User: A phenylalanine on a helix, with an arginine right beside it, marks this site on the ribonuclease P protein component from Chromatiales.

The target is: MPSLAFTRAQRLLKPEQFTRVFRTGRRRGDACFTVIATSGPGPSARLGLAVSKKVSKSAVQRNRIKRLVRESFRKHGADYGKLDIVVMARPGAAGCDNAALTNSIDTLLERTARLCDASRSS

The starting minibinder is: MSDEELVAELFKKYGIEEKIKKASFDELLDLLEKMLKEFREEPDSEDGIEYFIQVAYDVLEKWEALNQ

Co-folded model of the target and the binder:
Amino acid sequence: MPSLAFTRAQRLLKPEQFTRVFRTGRRRGDACFTVIATSGPGPSARLGLAVSKKVSKSAVQRNRIKRLVRESFRKHGADYGKLDIVVMARPGAAGCDNAALTNSIDTLLERTARLCDASRSS
Amino acid sequence: MSDEELVAELFKKYGIEEKIKKASFDELLDLLEKMLKEFREEPDSEDGIEYFIQVAYDVLEKWEALNQ
């Protein structure tokens, strides 16, 4: 069953998708995350997410961080336009509570989208 | 073989430490993409791919620091 909130079409899954974002993207970060985004092929925004053992050895912590990022993307992704977005957690994310992580990712996604000028087309 | 060991073998195979010093940004990215394709064929877990993505970004940051 496909997820109604986060479909395969909304995910960056292939190597070339990630490297294209790294190559052309605009970047914002803080202690918790690095966010990189560039114009995508459409029709909607797509998210690639990396939260590995470099961030935390605890699978519970990694899954908590991933869930918060996906929730932010789900809630606000329609507002970003046709962006391909990569989010990578930093080691500092494991030490943050849910409110801090949510505030960080919401802010970074909005700022990065503004750098890509996506807000003018909404 | 662990994800760390696989990445280390790929980095050694493709000479990443030397490429950081000599390659252009685009050349380095093309190489990292090739390595990620090889890595993706080996591991069967999402955690492994995410590890590679994060290490690849560390390589790009190192390149930027050297090439200001």

How do they meet?

Advisor: Every structure and binding outcome here is computed rather than measured. Binder helix 3 lies against target P15, T19, F22 and R23. Helix 4 also touches target F22 and reaches across A50 to K54. Each round modifies the parent sequence, the best design so far.

User: What is the expected affinity change for F25M+E50R+E64L?

Advisor: A large decrease. Binder E50 and E64 originally form salt bridges with target K66 and R27. Removing both acids and placing arginine near a lysine probably spoils the charge match, though the variant has no reliable model.

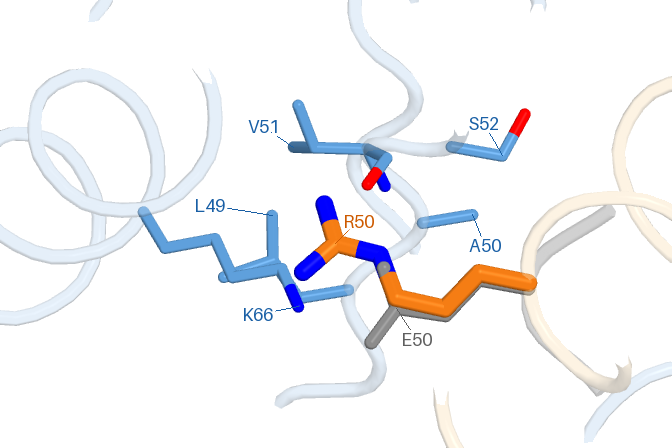
E50R is overlaid on the parent pose near target V51 and K66, with the old side chain gray, the new orange and target residues blue. Dashes in these pictures mark polar contacts in a single prediction; the description keeps to bonds found in a majority of the models.

User: How would binding shift with D30I+K37E+E50K?

Advisor: It is predicted to weaken sharply, leaving the binder's placement uncertain. In the parent, D30 pairs with target R23 and K37 touches target P15. Losing that salt bridge may hurt, as may another positive charge facing target K66.

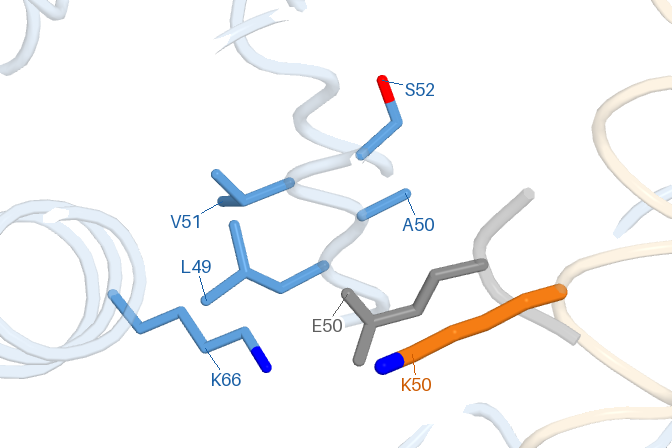
E50K is shown near target V51 and K66.

User: Is binding diminished in F25M+I53T+L60F?

Advisor: Yes, in the prediction. Binder I53 rests against target F18, F22 and A50, whereas the smaller, polar threonine reaches only F18, suggesting poorer hydrophobic packing. Binder M25 meets target R23, and F60 keeps leucine's contact with target F22.

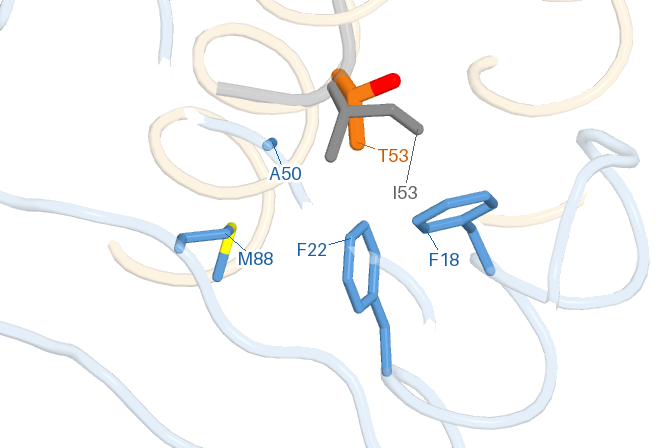
I53T is shown with target F18, F22 and A50.

User: Does D26Q+L36G+I53L leave affinity intact?

Advisor: No, predicted affinity drops. Binder L53 adds contact with target M88, but Q26 gives up the salt bridge to target R23, and G36 only grazes target P15. Glycine may also loosen helix 3.

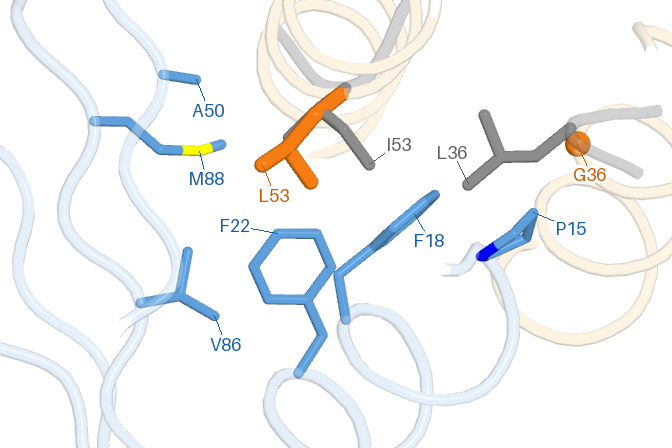
I53L and L36G appear with target P15, F18 and M88.

User: Where does L29Y+Y51L stand relative to the parent sequence?

Advisor: Far behind in predicted binding, with no dependable complex. Binder L29 nestles among target T19, F22 and R23, where tyrosine may be too bulky. Replacing the binder's Y51 ring, which lies against target S52 and K54, could also be responsible.

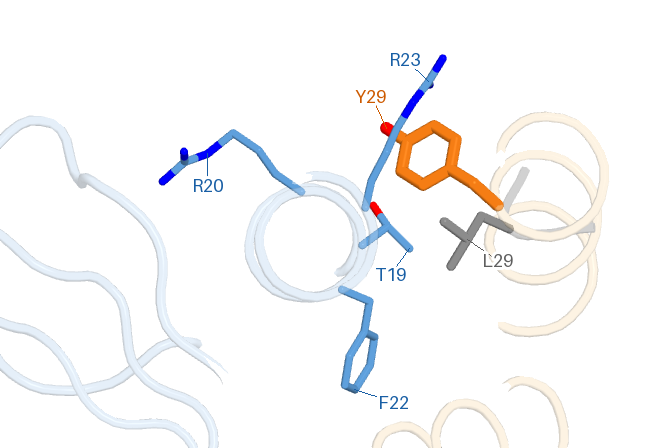
L29Y is shown with target T19, F22 and R23.

User: What affinity change is expected for E50S+Y57W?

Advisor: An increase, making this the parent sequence. Binder S50 loses the salt bridge to target K66 but keeps the hydrogen bond to the V51 backbone and adds contact with S52. Binder W57 trades a hydrogen bond to target R27 for packing against it, while still covering F22, T34, I36 and M88. Binder I49 also gains contact with target L13 and F18. The smaller serine and broader ring may seat helix 4 better, though their contributions cannot be separated.

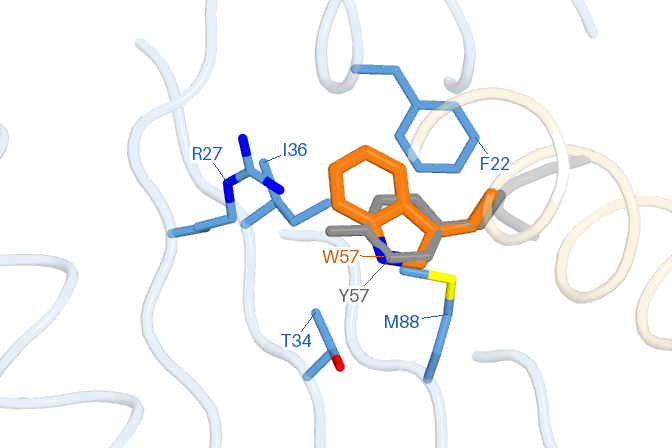
Y57W is shown with target F22, R27, T34, I36 and M88.

User: How would binding respond to E33F+E46R+I53W?

Advisor: It is expected to weaken greatly, and no clear binding mode emerges. The parent's E33 hydrogen-bonds to target T19, and its E46 pairs with target R70. Phenylalanine cannot make that bond, arginine reverses the charge, and tryptophan may overfill the space beside target F18.

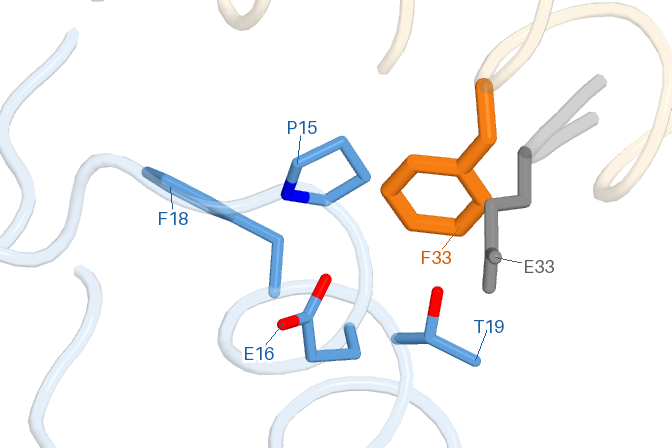
E33F is shown with target P15, E16 and T19.

User: Does L36A+Q54R+E64Q diminish binding?

Advisor: Yes, modelled binding falls. Binder Q54 hydrogen-bonds to the target's S52 side chain and the backbones of S52 and A89. Arginine loses these bonds and brings positive charge against target K54. Binder Q64 replaces a salt bridge to target R27 with a hydrogen bond, while A36 still touches target P15.

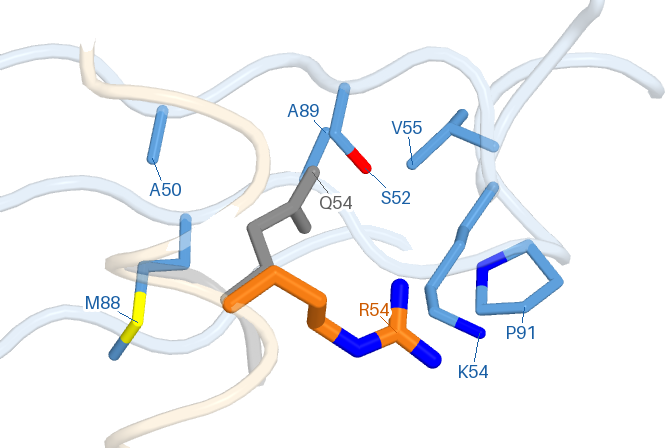
Q54R is shown with target S52, K54 and A89.

User: Is affinity unchanged by A8L+L36M+V55S?

Advisor: No, predicted affinity increases, and all three substitutions enter the parent sequence. The longer, flexible M36 keeps target P15 and reaches F18, plausibly extending the hydrophobic contact. Binder S55 largely withdraws from target K54, L8 makes no lasting target contact, and E46 gains a salt bridge to target R11. No single substitution can take the credit.

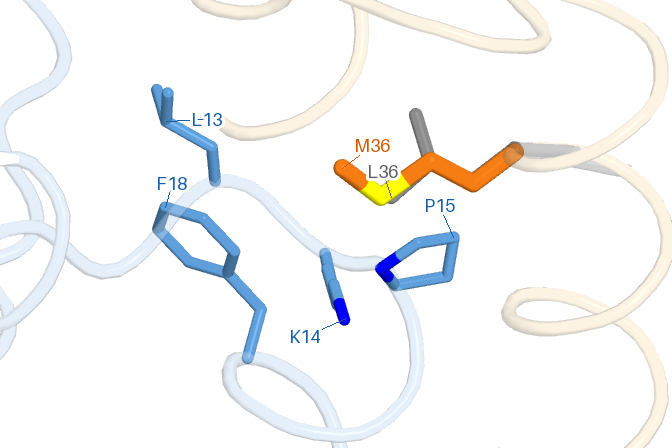
L36M is shown with target P15 and F18.

User: Where does P43I+E46Y stand against the parent sequence?

Advisor: About level in predicted binding, so the parent stays. Binder I43 loses proline's contact with target L13. Tyrosine gives up salt bridges to target R11 and R70, but hydrogen-bonds to the L49 backbone and leans on K66, which may compensate.

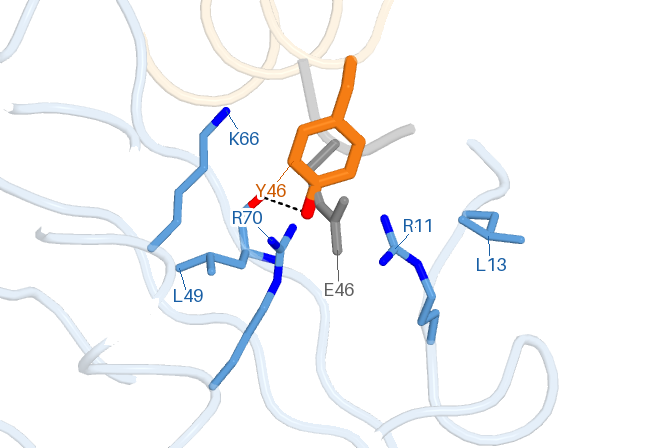
E46Y is shown with target R11, L49, K66 and R70.

User: What is the expected affinity change for Q54S+S55T+W57Y?

Advisor: A decrease. Binder S54 and T55 both hydrogen-bond to target K54, and Y57 regains its bond to target R27. Serine appears too short to make glutamine's bonds to target S52 and A89, although losing the larger ring may matter too.

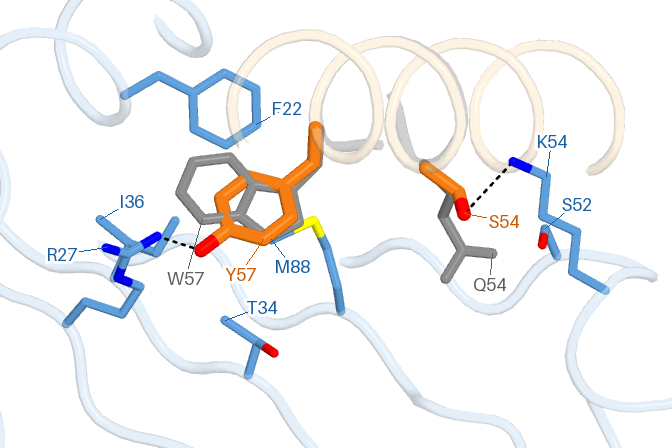
W57Y and Q54S appear with target F22, R27, S52 and K54.

User: How would binding shift with F25R+K34P?

Advisor: It is predicted to stay about the same, and neither substitution is kept. Binder F25 only brushes the target. Arginine there bonds to the target's F22 backbone but sits near the positive R27, perhaps cancelling the gain. Binder position 34 has no stable target contact either way, and proline's usual cost to a helix is not evident.

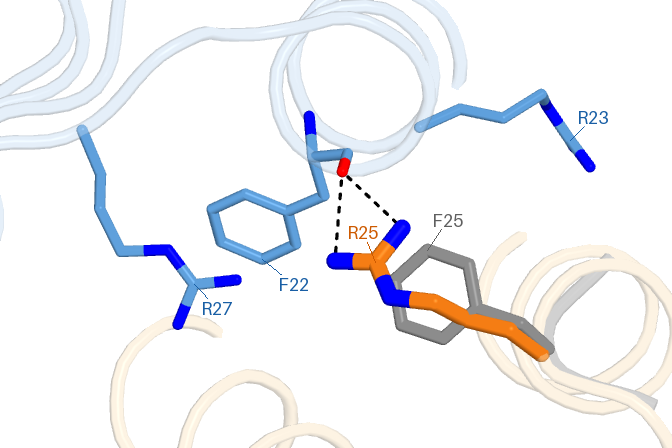
F25R is shown with target F22, R23 and R27.

User: Is binding diminished in S24T+F25R+R40K?

Advisor: No, predicted binding is roughly unchanged, and the parent remains. Binder R25 bonds to the target backbone at F22 and R23, and binder K40 does so at L13, while T24 stays off the interface. Losses elsewhere, including binder E46's salt bridge to target R11, may offset these gains.

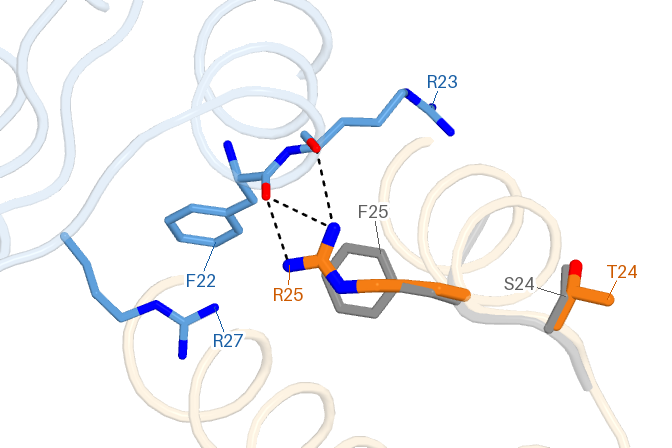
F25R and S24T appear with target F22, R23 and R27.

User: Does K37H+S55E+L60M leave affinity intact?

Advisor: No, computed affinity drops steeply. Binder H37 gains a hydrogen bond to target E16, and E55 a salt bridge to target K54. However, binder M60 loses target F22 and M36 loses target F18, suggesting that the polar gains do not repay the lost packing.

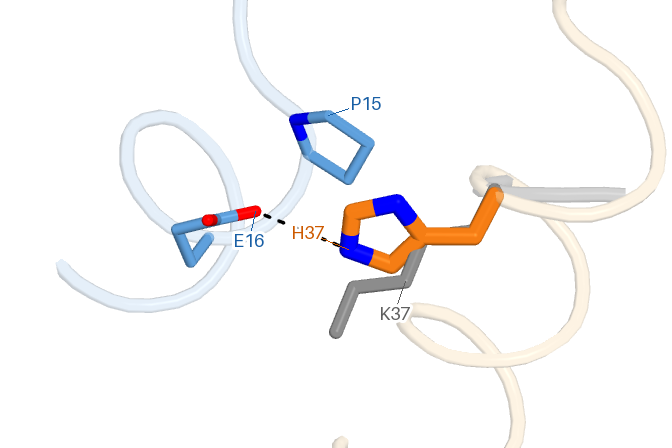
K37H is shown with target P15 and E16.

User: Where does F25L+I53L stand relative to the parent sequence?

Advisor: Behind it, by prediction. Binder L25 loses an already faint contact, and L53 exchanges target M88 for F22 while keeping F18 and A50. Leucine matches isoleucine in size, so branching may matter, but the contacts do not clearly explain the decline.

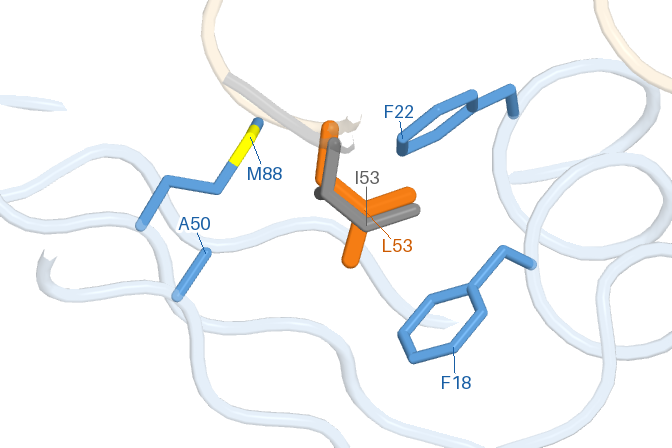
I53L is shown with target F18, F22, A50 and M88.

User: What affinity change is expected for L29I+Q54T?

Advisor: A decrease. Binder I29 retains leucine's partners. T54 touches target M88 and bonds to K54, but no longer links target S52 and A89, which seems the likelier cost.

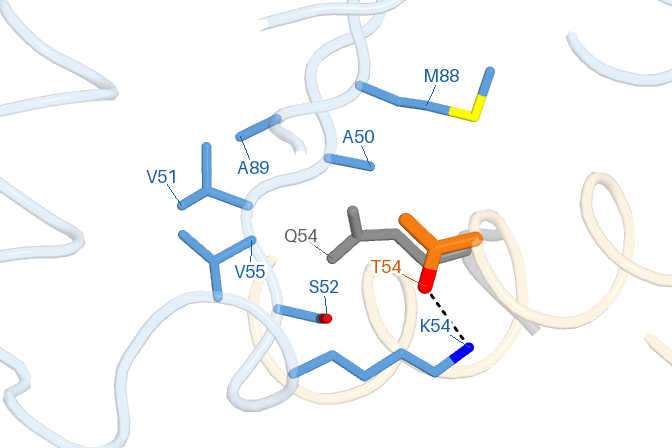
Q54T is shown with target S52, K54, M88 and A89.

User: How would binding respond to M36R+Q54L?

Advisor: It is predicted to weaken severely, with no trustworthy arrangement to inspect. Leucine's side chain cannot supply glutamine's hydrogen bonds, and arginine would put a charge where methionine meets the nonpolar target P15 and F18.

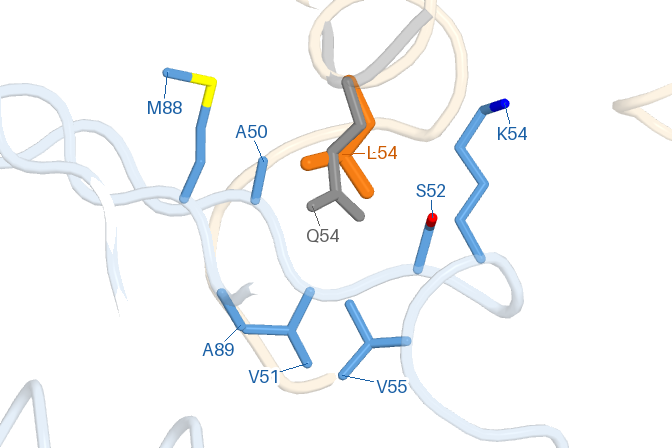
Q54L is overlaid on the parent pose near target S52 and A89.

User: Does Q54T+L66V diminish binding?

Advisor: Yes, in the prediction. Binder position 66 has no persistent target contact before or after, while T54 again loses the bonds to target S52 and A89. The same result alongside a different substitution points toward the missing glutamine.

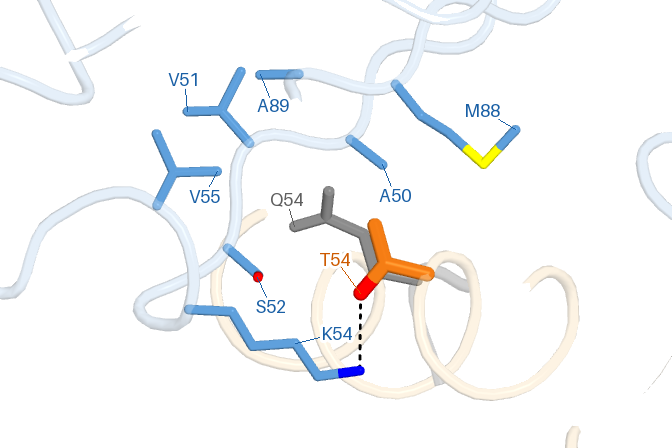
Q54T is shown with target S52, K54 and A89.

User: Which design comes out best overall?

Advisor: The one carrying A8L+L36M+E50S+V55S+Y57W, which has a confidently modelled interface and is predicted to bind far better than the start.

Its sequence is: MSDEELVLELFKKYGIEEKIKKASFDELLDLLEKMMKEFREEPDSEDGISYFIQSAWDVLEKWEALNQ

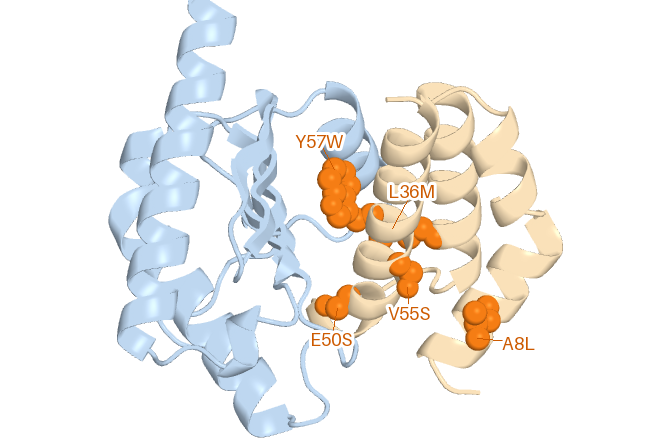
The final complex shows the target in pale blue and the binder in pale orange, with substituted side chains as orange spheres.

User: What does this target want from a binder?

Advisor: The predictions favor a closely fitted hydrophobic center, although substitutions always come in groups, so individual roles are inferred. On helix 4, that means isoleucine at 53 against target F18, A50 and M88, a broad aromatic at 57, and leucine at 60 against target F22. On helix 3, it means leucine at 29 and methionine at 36.

Beside this center, they favor glutamine at binder position 54, long and polar enough to link target S52 and A89, with small serines at 50 and 55. Around the rim, binder acids at 26, 30, 46, 47, 58 and 64 complement the target's arginines and lysines.

They argue against positive charges at binder positions 36, 50 and 54, bulky rings at 29 and 53, shorter or nonpolar replacements for Q54, and trading packing on the target's phenylalanines for extra polar contacts.